Side-chain replacements in a nanobody against a Streptomyces helix-turn-helix protein

The target was a helix-turn-helix type 11 domain-containing protein from Streptomyces, possibly represented here by a single domain.

Target sequence: MPRRSRCKGDTAREYAEALWRVLLSARPAGLHMPQLMRATELTRSQVRSGLAMLRDTIAQNGWPPLIYTRADGYQFTADGDILQAYEVG

The binder was a 113-residue nanobody, numbered sequentially along its chain.

Starting sequence: DVQLQASGGGSVQAGGSLRLSCVASQNIETLLNMGWYRQVPGSQRERVALIIRDFARYAGSVEGRFTISRDNAKNSIYLQMNNLKPEDSAVYYCRAVLDREYWGQGTQVTVSS

Computed backbone of the complex, before any changes:
């Protein structure tokens, strides 16, 4: 099963993989859209798709939610729990 | 303030290999990402590789030939460059992101035909 011949065009799942890792590394702080774009090198549209996918995954697994506030941006509020769920890389 | 020290550049024949190293002045687990960029005189810096924790992304022109890795214990990232081509010749810069982006000094890579 040759892997690399296929990662043609990024998917929302691949965007989510980068985003949640950046958000975990920022904890306890949050990140705003420009910071997310810079740290993942994704466009605004790609970040939006990745965040939507990430939120769906969180909801499907019953994990603590990704929080957004104007003051802090996007933020994981629960310590370690989300880290363990997404560390399968 | 994050200080980055890049090393490992040099001259090689096409088809050869080099390994770049970048040491950070602080625990790299606190950084949002690290990466390698390169620049040819007269051009803008271009992204070569990006690493976010255990997730890596590469420029299409180097995928399959270059591998980025990190060693948290040594506060370092590496770029293993295999099957080098003359078009890979450039100054390579290490970059890290935290509150802003930080850059190391460049290390020259020269690939002869």
């Amino acid at each position: 099963m040759p892997r690399r011949s296929r990662c043609k065009g990024d998917t929302a799942r691949e965007y989510a993989e980068a985003l949640w890792r950046v958000l975990l590394s920022a904890r306890p702080a949050g990140l705003h859209m420009p910071q997310l774009m810079r740290a993942t090198e994704l466009t605004r549209s790609q970040v939006r798709s990745g965040l939507a996918m990430l939120r769906d995954t969180i909801a499907q697994n019953g994990w603590p939610p990704l929080i957004y506030t104007r003051a802090d941006g996007y933020q994981f509020t629960a310590d370690g729990d989300i880290l363990q769920a997404y560390e399968v890389g | 303030d994050v200080q980055l020290q890049a090393s490992g550049g040099g001259s090689v024949q096409a088809g050869g290999s080099l390994r770049l190293s970048c040491v950070a002045s602080q625990n790299i687990e606190t950084l949002l990402n690290m990466g390698w960029y390169r620049q040819v005189p007269g051009s803008q810096r271009e992204r070569v590789a990006l690493i976010i924790r255990d997730f890596a992304r590469y420029a299409g022109s180097v995928e399959g030939r270059f591998t980025i890795s990190r060693d948290n214990a040594k506060n370092s990232i590496y770029l293993q460059m295999n099957n080098l081509k003359p078009e890979d010749s450039a100054v390579y810069y290490c970059r890290a992101v935290l509150d802003r982006e930080y850059w190391g000094q460049g290390t020259q890579v020269t690939v002869s035909s």

The site on the target comprised helical residues between E14 and A26, from R38 to T40 and at E87, plus loop residues L31, E41 and L42. All structures and effects on binding were computed rather than measured. Each variant was made from, and compared with, the best design so far, called the baseline. Replacements always refer to the binder.

The first variant was N33S/R53S. In CDR1, N33 lay against target A39 and hydrogen-bonded to its backbone. In CDR2, R53 touched target R21, hydrogen-bonded to S25 and formed a salt bridge with E87. Predicted affinity increased greatly, and both replacements entered the baseline. S33 kept the A39 contacts, whereas S53 retained only R21, and binder L32 lost target S25. In CDR3, R95 gained a hydrogen bond to the target R38 backbone and shed an unfavorable like-charge approach to that residue, while V97 settled against target R38 and A39. The smaller serine at 33 may have let CDR3 sit closer, although neither replacement was tested alone.

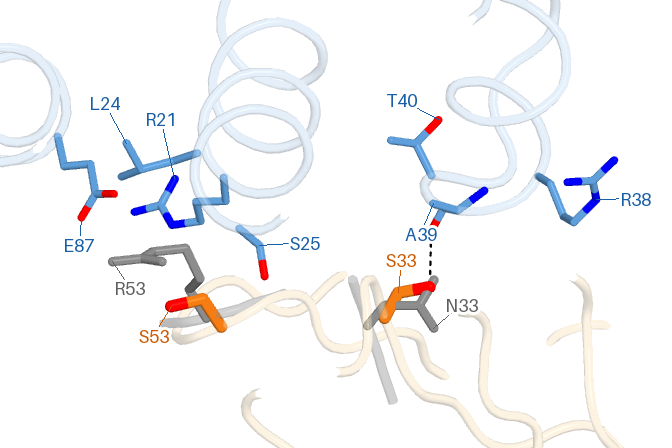
N33S/R53S near target R21, S25, A39 and E87, with old side chains gray, new ones orange and target residues blue. In every panel, a dashed line is a polar contact in that particular model; the text follows the consensus of the predictions, so the two can differ.

S33M/L50W changed the serine bonded to target A39 and a leucine resting on target T40 and E41. The pair was expected to reduce affinity sharply. No reliable binding arrangement emerged, so new contacts could not be read. Both side chains grew, which may have crowded this stretch of the target.

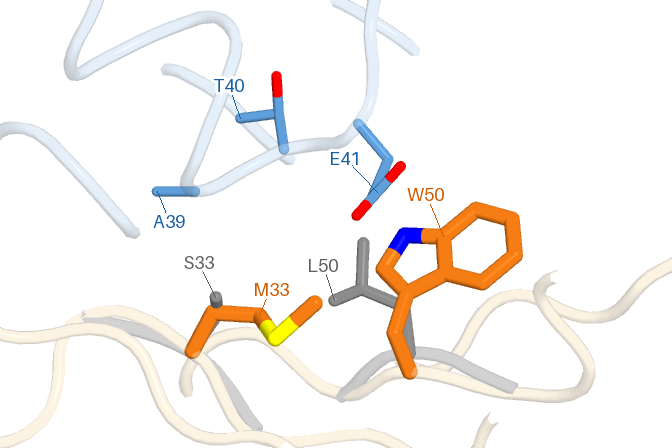
S33M/L50W overlaid on the baseline pose near target A39, T40 and E41.

In S33V/V97Q, both original residues touched target A39, and V97 also touched R38. Predicted affinity fell steeply, and the model could not place the nanobody with confidence. Valine lacks serine's hydroxyl, while glutamine is longer and more polar than valine, so either could have disturbed the fit around A39.

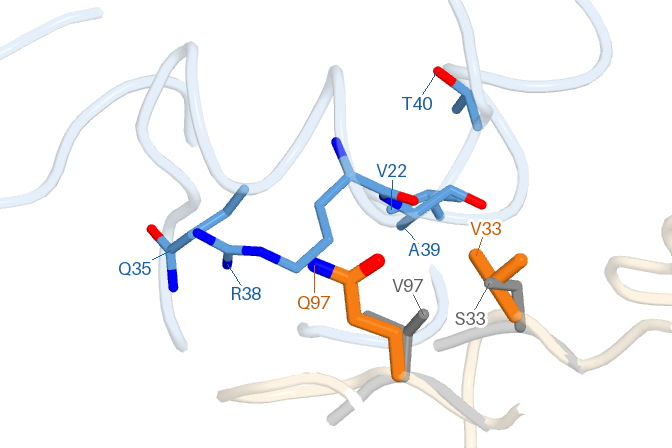
S33V/V97Q overlaid on the baseline pose near target R38 and A39.

T30S/S53R replaced a threonine with no steady target contact and a serine touching only target R21. This variant was expected to enhance affinity and became the baseline. The restored R53 lay along target R21 and L24, hydrogen-bonded to S25 and paired with E87, and binder L32 regained target S25. S30 still made no steady contact. Arginine's reach and charge were therefore the likelier explanation, suggesting that the earlier gain had come despite its removal.

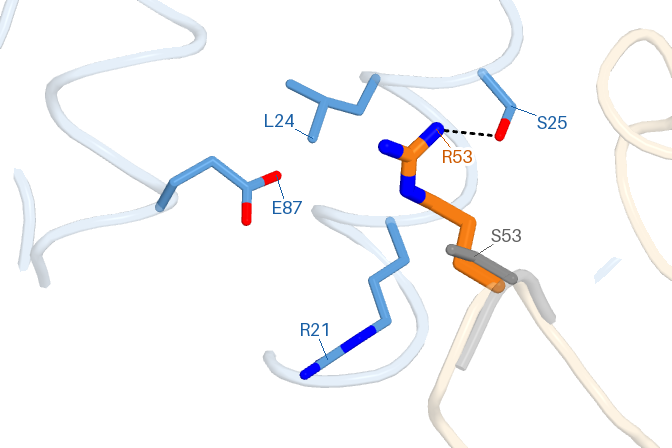
S53R near target R21, L24, S25 and E87.

R53L/R95N exchanged two arginines, the first paired with target E87 and the second with target E41 and the R38 backbone. A large decrease in predicted affinity followed, with no dependable model of the complex. Neither shorter, neutral side chain could form a salt bridge, a plausible cost against these glutamates.

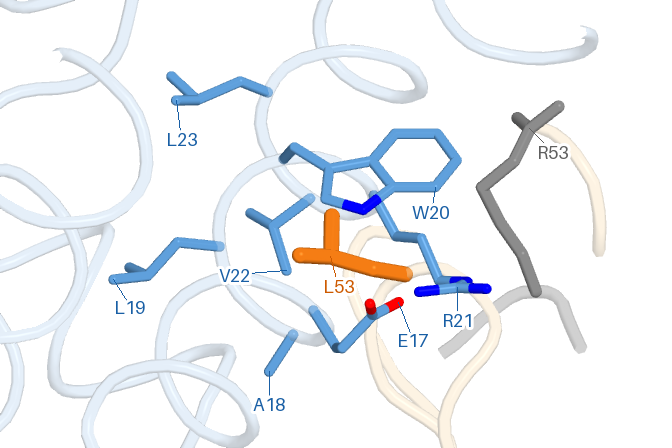
R53L overlaid on the baseline pose near target R21 and V22.

Next came D54E/F55K. D54 formed a salt bridge with target R21, and F55 covered target E17, A18 and R21. Predicted affinity decreased. E54 preserved the salt bridge, but K55 touched only R21, and binder R53 lost its pairing with target E87. Despite the nearby target E17, lysine apparently made a poor substitute for a ring lying across the helix, though the longer acid might also have contributed.

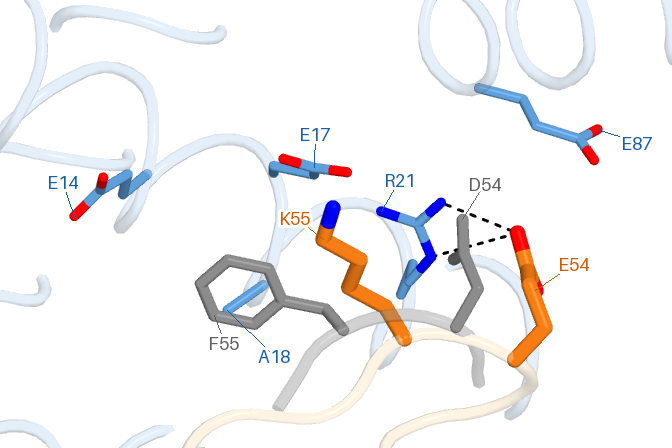
D54E/F55K near target E17, A18, R21 and E87.

L32V/I52W altered two hydrophobic contacts: L32 with target S25, A26, L31 and A39, and I52 with target A18, R21, V22 and T40. The combination was expected to reduce affinity greatly, and its position on the target was uncertain. Both original residues bridged two segments of the target, where valine may have been too short or tryptophan too bulky.

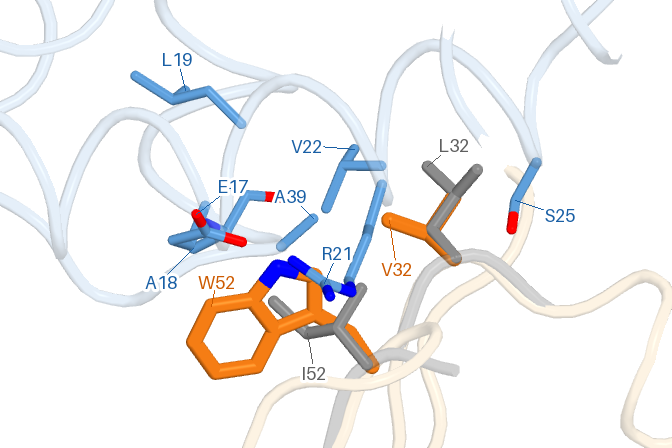
L32V/I52W overlaid on the baseline pose near target A18, V22, S25 and A39.

For L31W/S33R, the starting points were binder L31, which only grazed target S25, and S33, bonded to target A39. Predicted affinity dropped far below the baseline, without a trustworthy docked structure. Arginine may have needed more room than was available beside A39, although the added tryptophan could not be excluded as a cause.

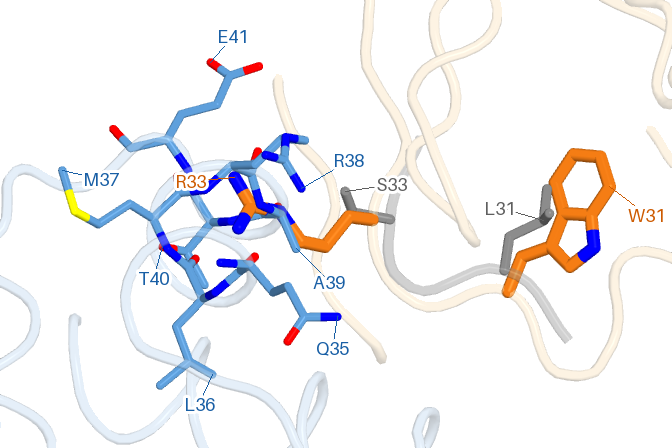
L31W/S33R overlaid on the baseline pose near target R38, A39 and T40.

S33N/A56K returned the residue facing target A39 to asparagine and replaced an alanine with no steady target contact. The predicted loss of affinity was large, and no clear binding mode was found. Asparagine had bonded to A39 in the starting design, so it could fit there. Reversing a helpful replacement might explain the decline, but so might the new lysine.

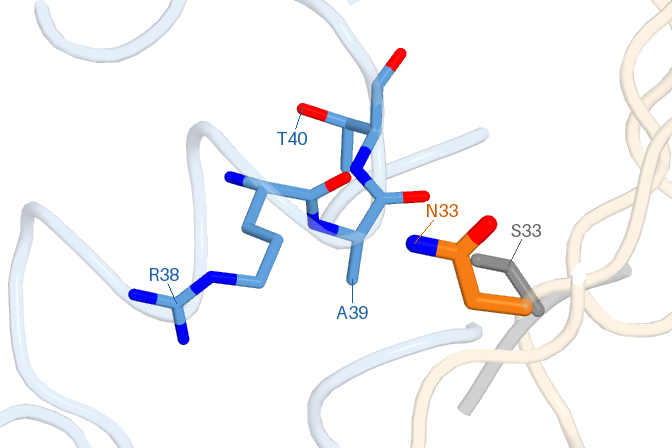
S33N overlaid on the baseline pose near target R38, A39 and T40.

L31S/S33Y again changed the light contact with target S25 and the hydrogen bond to target A39. It was expected to weaken binding severely, and the model settled on no convincing placement. Tyrosine retains a hydroxyl but carries it beyond a large ring, probably too far out to stand in for serine.

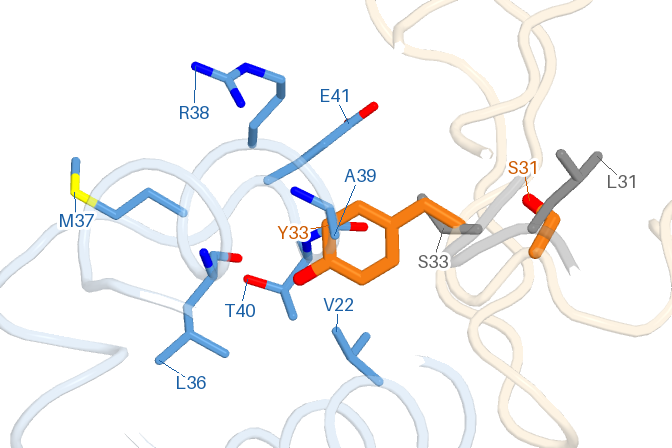
L31S/S33Y overlaid on the baseline pose near target V22, A39 and T40.

L32M/R57A involved the leucine nestled among target S25, A26, L31 and A39, and an arginine that brushed target T40 and L42. Predicted affinity decreased markedly, leaving the interface unresolved. The baseline contacts did not readily explain so large an effect, since methionine remains hydrophobic and R57 was peripheral.

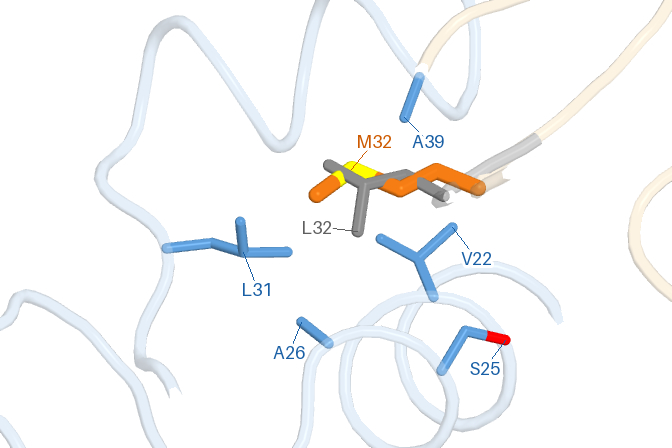
L32M near target S25, A26, L31 and A39.

In L31K/I52W, the binder's leucine had skimmed target S25, and its isoleucine had sat against target A18, R21, V22 and T40. Affinity was predicted to fall sharply, with no credible bound arrangement. Tryptophan at 52 had now accompanied a large loss with two different partners, strengthening the suspicion that space there was limited.

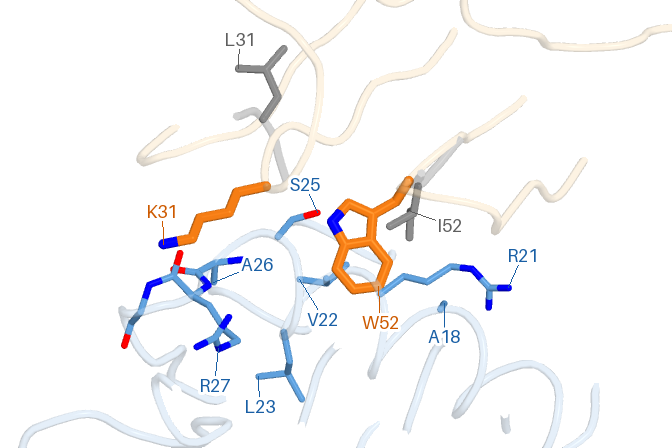
L31K/I52W overlaid on the baseline pose near target A18, R21, V22 and S25.

S33T/I52L modified the serine at target A39 and the isoleucine spanning target A18, R21, V22 and T40. These replacements were expected to reduce affinity. T33 kept both the hydrogen bond and the packing at A39, while L52 kept its other neighbors but lost R21. Leucine has the same size as isoleucine but branches farther out, so shape may have mattered, as might threonine's extra methyl group.

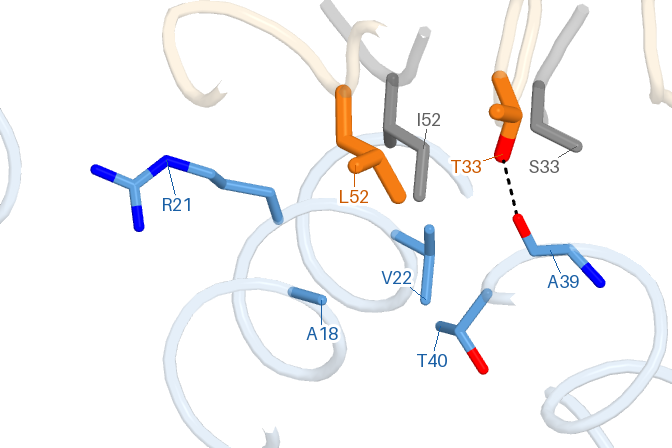
S33T/I52L near target A18, R21, V22, A39 and T40.

D54W/R57S replaced the aspartate paired with target R21 and the arginine at the edge of target T40 and L42. Predicted affinity decreased substantially. W54 merely grazed target E87 and G89, and S57 made no steady contact. Binder R53 also lost its hydrogen bond to target S25, and L50 no longer rested on target E41. Leaving R21 without its acidic partner probably contributed to this wider loosening.

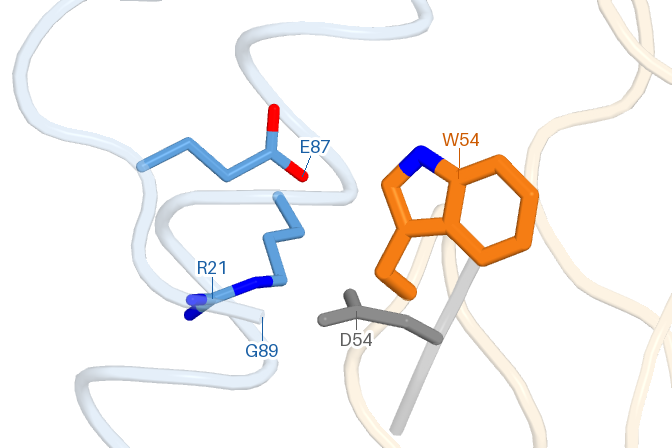
D54W near target R21, E87 and G89.

I52T/F55N concerned two residues that both lay on target A18 and R21, with I52 also reaching V22 and T40, and F55 reaching E17. The result was a steep decline in predicted affinity and an ill-defined complex. Smaller, polar side chains presumably covered the helix's nonpolar surface less well.

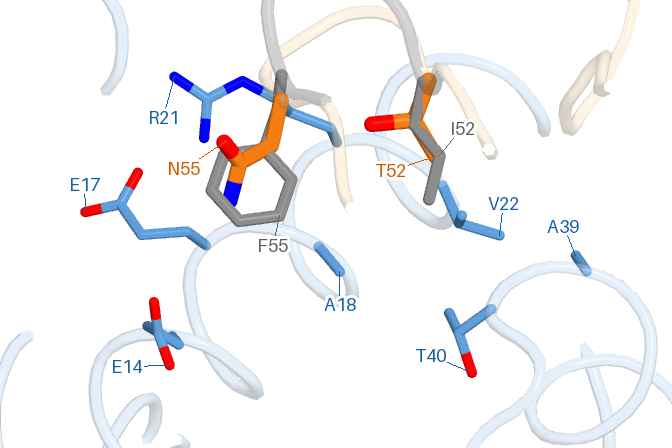
I52T/F55N overlaid on the baseline pose near target E17, A18, R21 and V22.

S33L/I52F changed the serine bonded to target A39 and the isoleucine beside target V22 and T40. It was expected to reduce affinity greatly, and no new contacts could be assigned reliably. Added hydrophobic bulk helps only where there is room, which these neighboring parts of the site may have lacked.

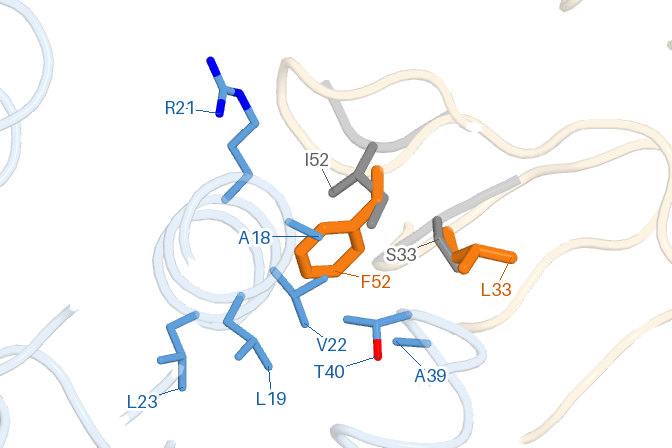
S33L/I52F overlaid on the baseline pose near target A18, V22, A39 and T40.

With L50W/R57G, the outgoing leucine had rested on target T40 and E41, and the arginine had lightly touched T40 and L42. Predicted affinity was much lower, and the binding geometry remained in doubt. Tryptophan may again have been too large at 50. However, every variant lacking R57 had also declined sharply, so that residue may have mattered more than its contacts implied.

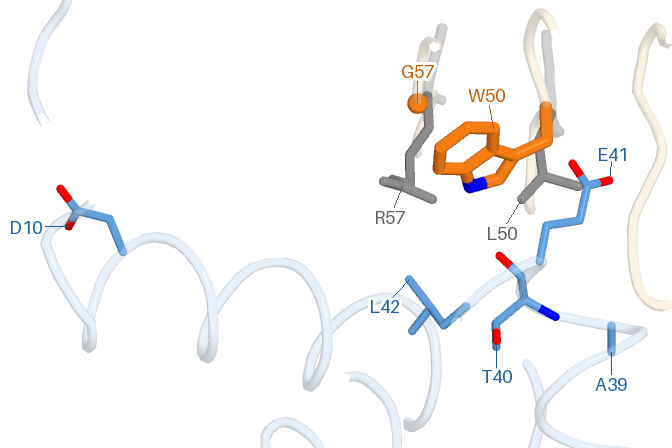
L50W/R57G near target T40, E41 and L42.

L32T/F55Q replaced the leucine against target S25, A26, L31 and A39 and the ring across target E17, A18 and R21. A major reduction in affinity was predicted, with no well-supported orientation. Both replacements traded nonpolar surface for polar groups, which probably weakened packing at both ends of the helical patch.

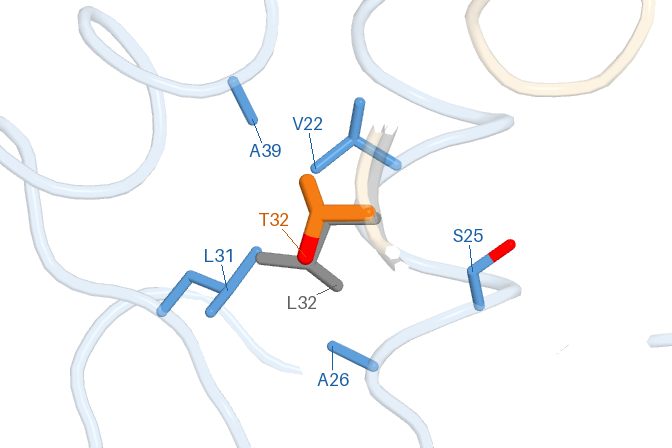
L32T/F55Q overlaid on the baseline pose near target S25, A26, L31 and A39.

R53N/R95Q changed the arginines that formed salt bridges with target E87 and E41, respectively. Predicted affinity fell heavily, and the nanobody could not be positioned reliably. Amides can donate hydrogen bonds but lack arginine's charge and reach. Since a design with S53 had remained well placed, the loss of R95 was a reasonable suspect, though it was never isolated.

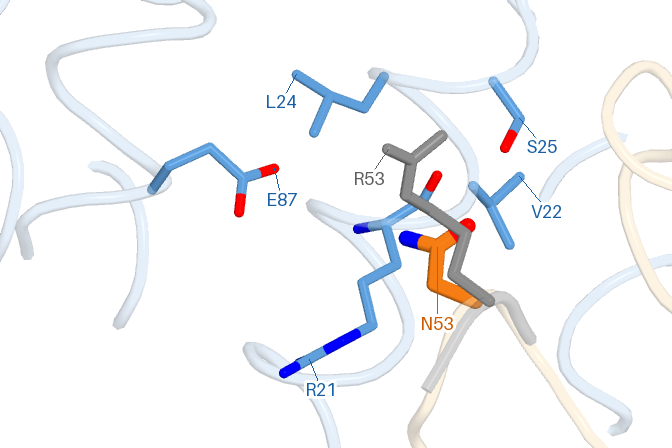
R53N overlaid on the baseline pose near target R21, L24, S25 and E87.

The best design overall was the fourth variant, which differed from the start by T30S/N33S. Its interface was modelled with confidence, and its predicted affinity was far higher than that of the starting nanobody.

Final sequence: DVQLQASGGGSVQAGGSLRLSCVASQNIESLLSMGWYRQVPGSQRERVALIIRDFARYAGSVEGRFTISRDNAKNSIYLQMNNLKPEDSAVYYCRAVLDREYWGQGTQVTVSS

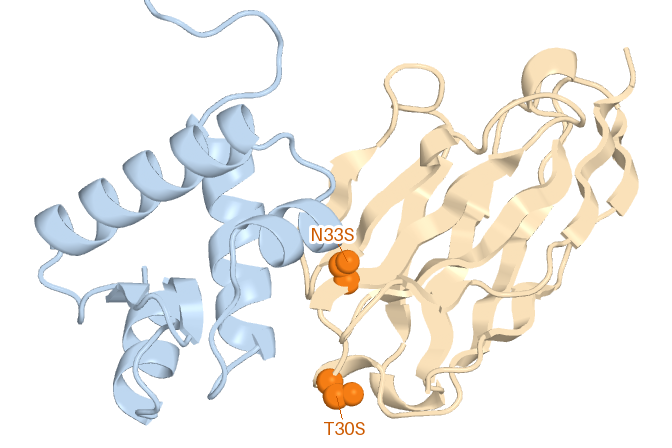
The final complex, with the target pale blue, the binder pale orange and side chains that differ from the start as orange spheres.

For this target, the predictions favored a closely fitted hydrophobic center with charged partners around it. Binder L32 and I52 supplied branched aliphatic side chains between the target's A18 to A26 stretch and A39/T40. F55 laid a ring over target E17, A18 and R21, L50 covered target T40 and E41, and V97 covered target R38 and A39. At binder position 33, the preferred residue was a small serine bonded to the target A39 backbone. The favored charge pairs were binder R53 with target E87, D54 with target R21, and R95 with target E41, which also met the binder's unvaried framework residues Y37 and R47.

The predictions argued against added bulk at binder positions 33, 50 and 52, polar replacements at 32, 52 and 55, and removing the charges at 54 and 95 or both arginines at 53 and 95. Even conservative replacements at 32 and 52, or changes to the peripheral R57, came with predicted losses. Because every variant carried two replacements, these preferences for individual positions remained inferences.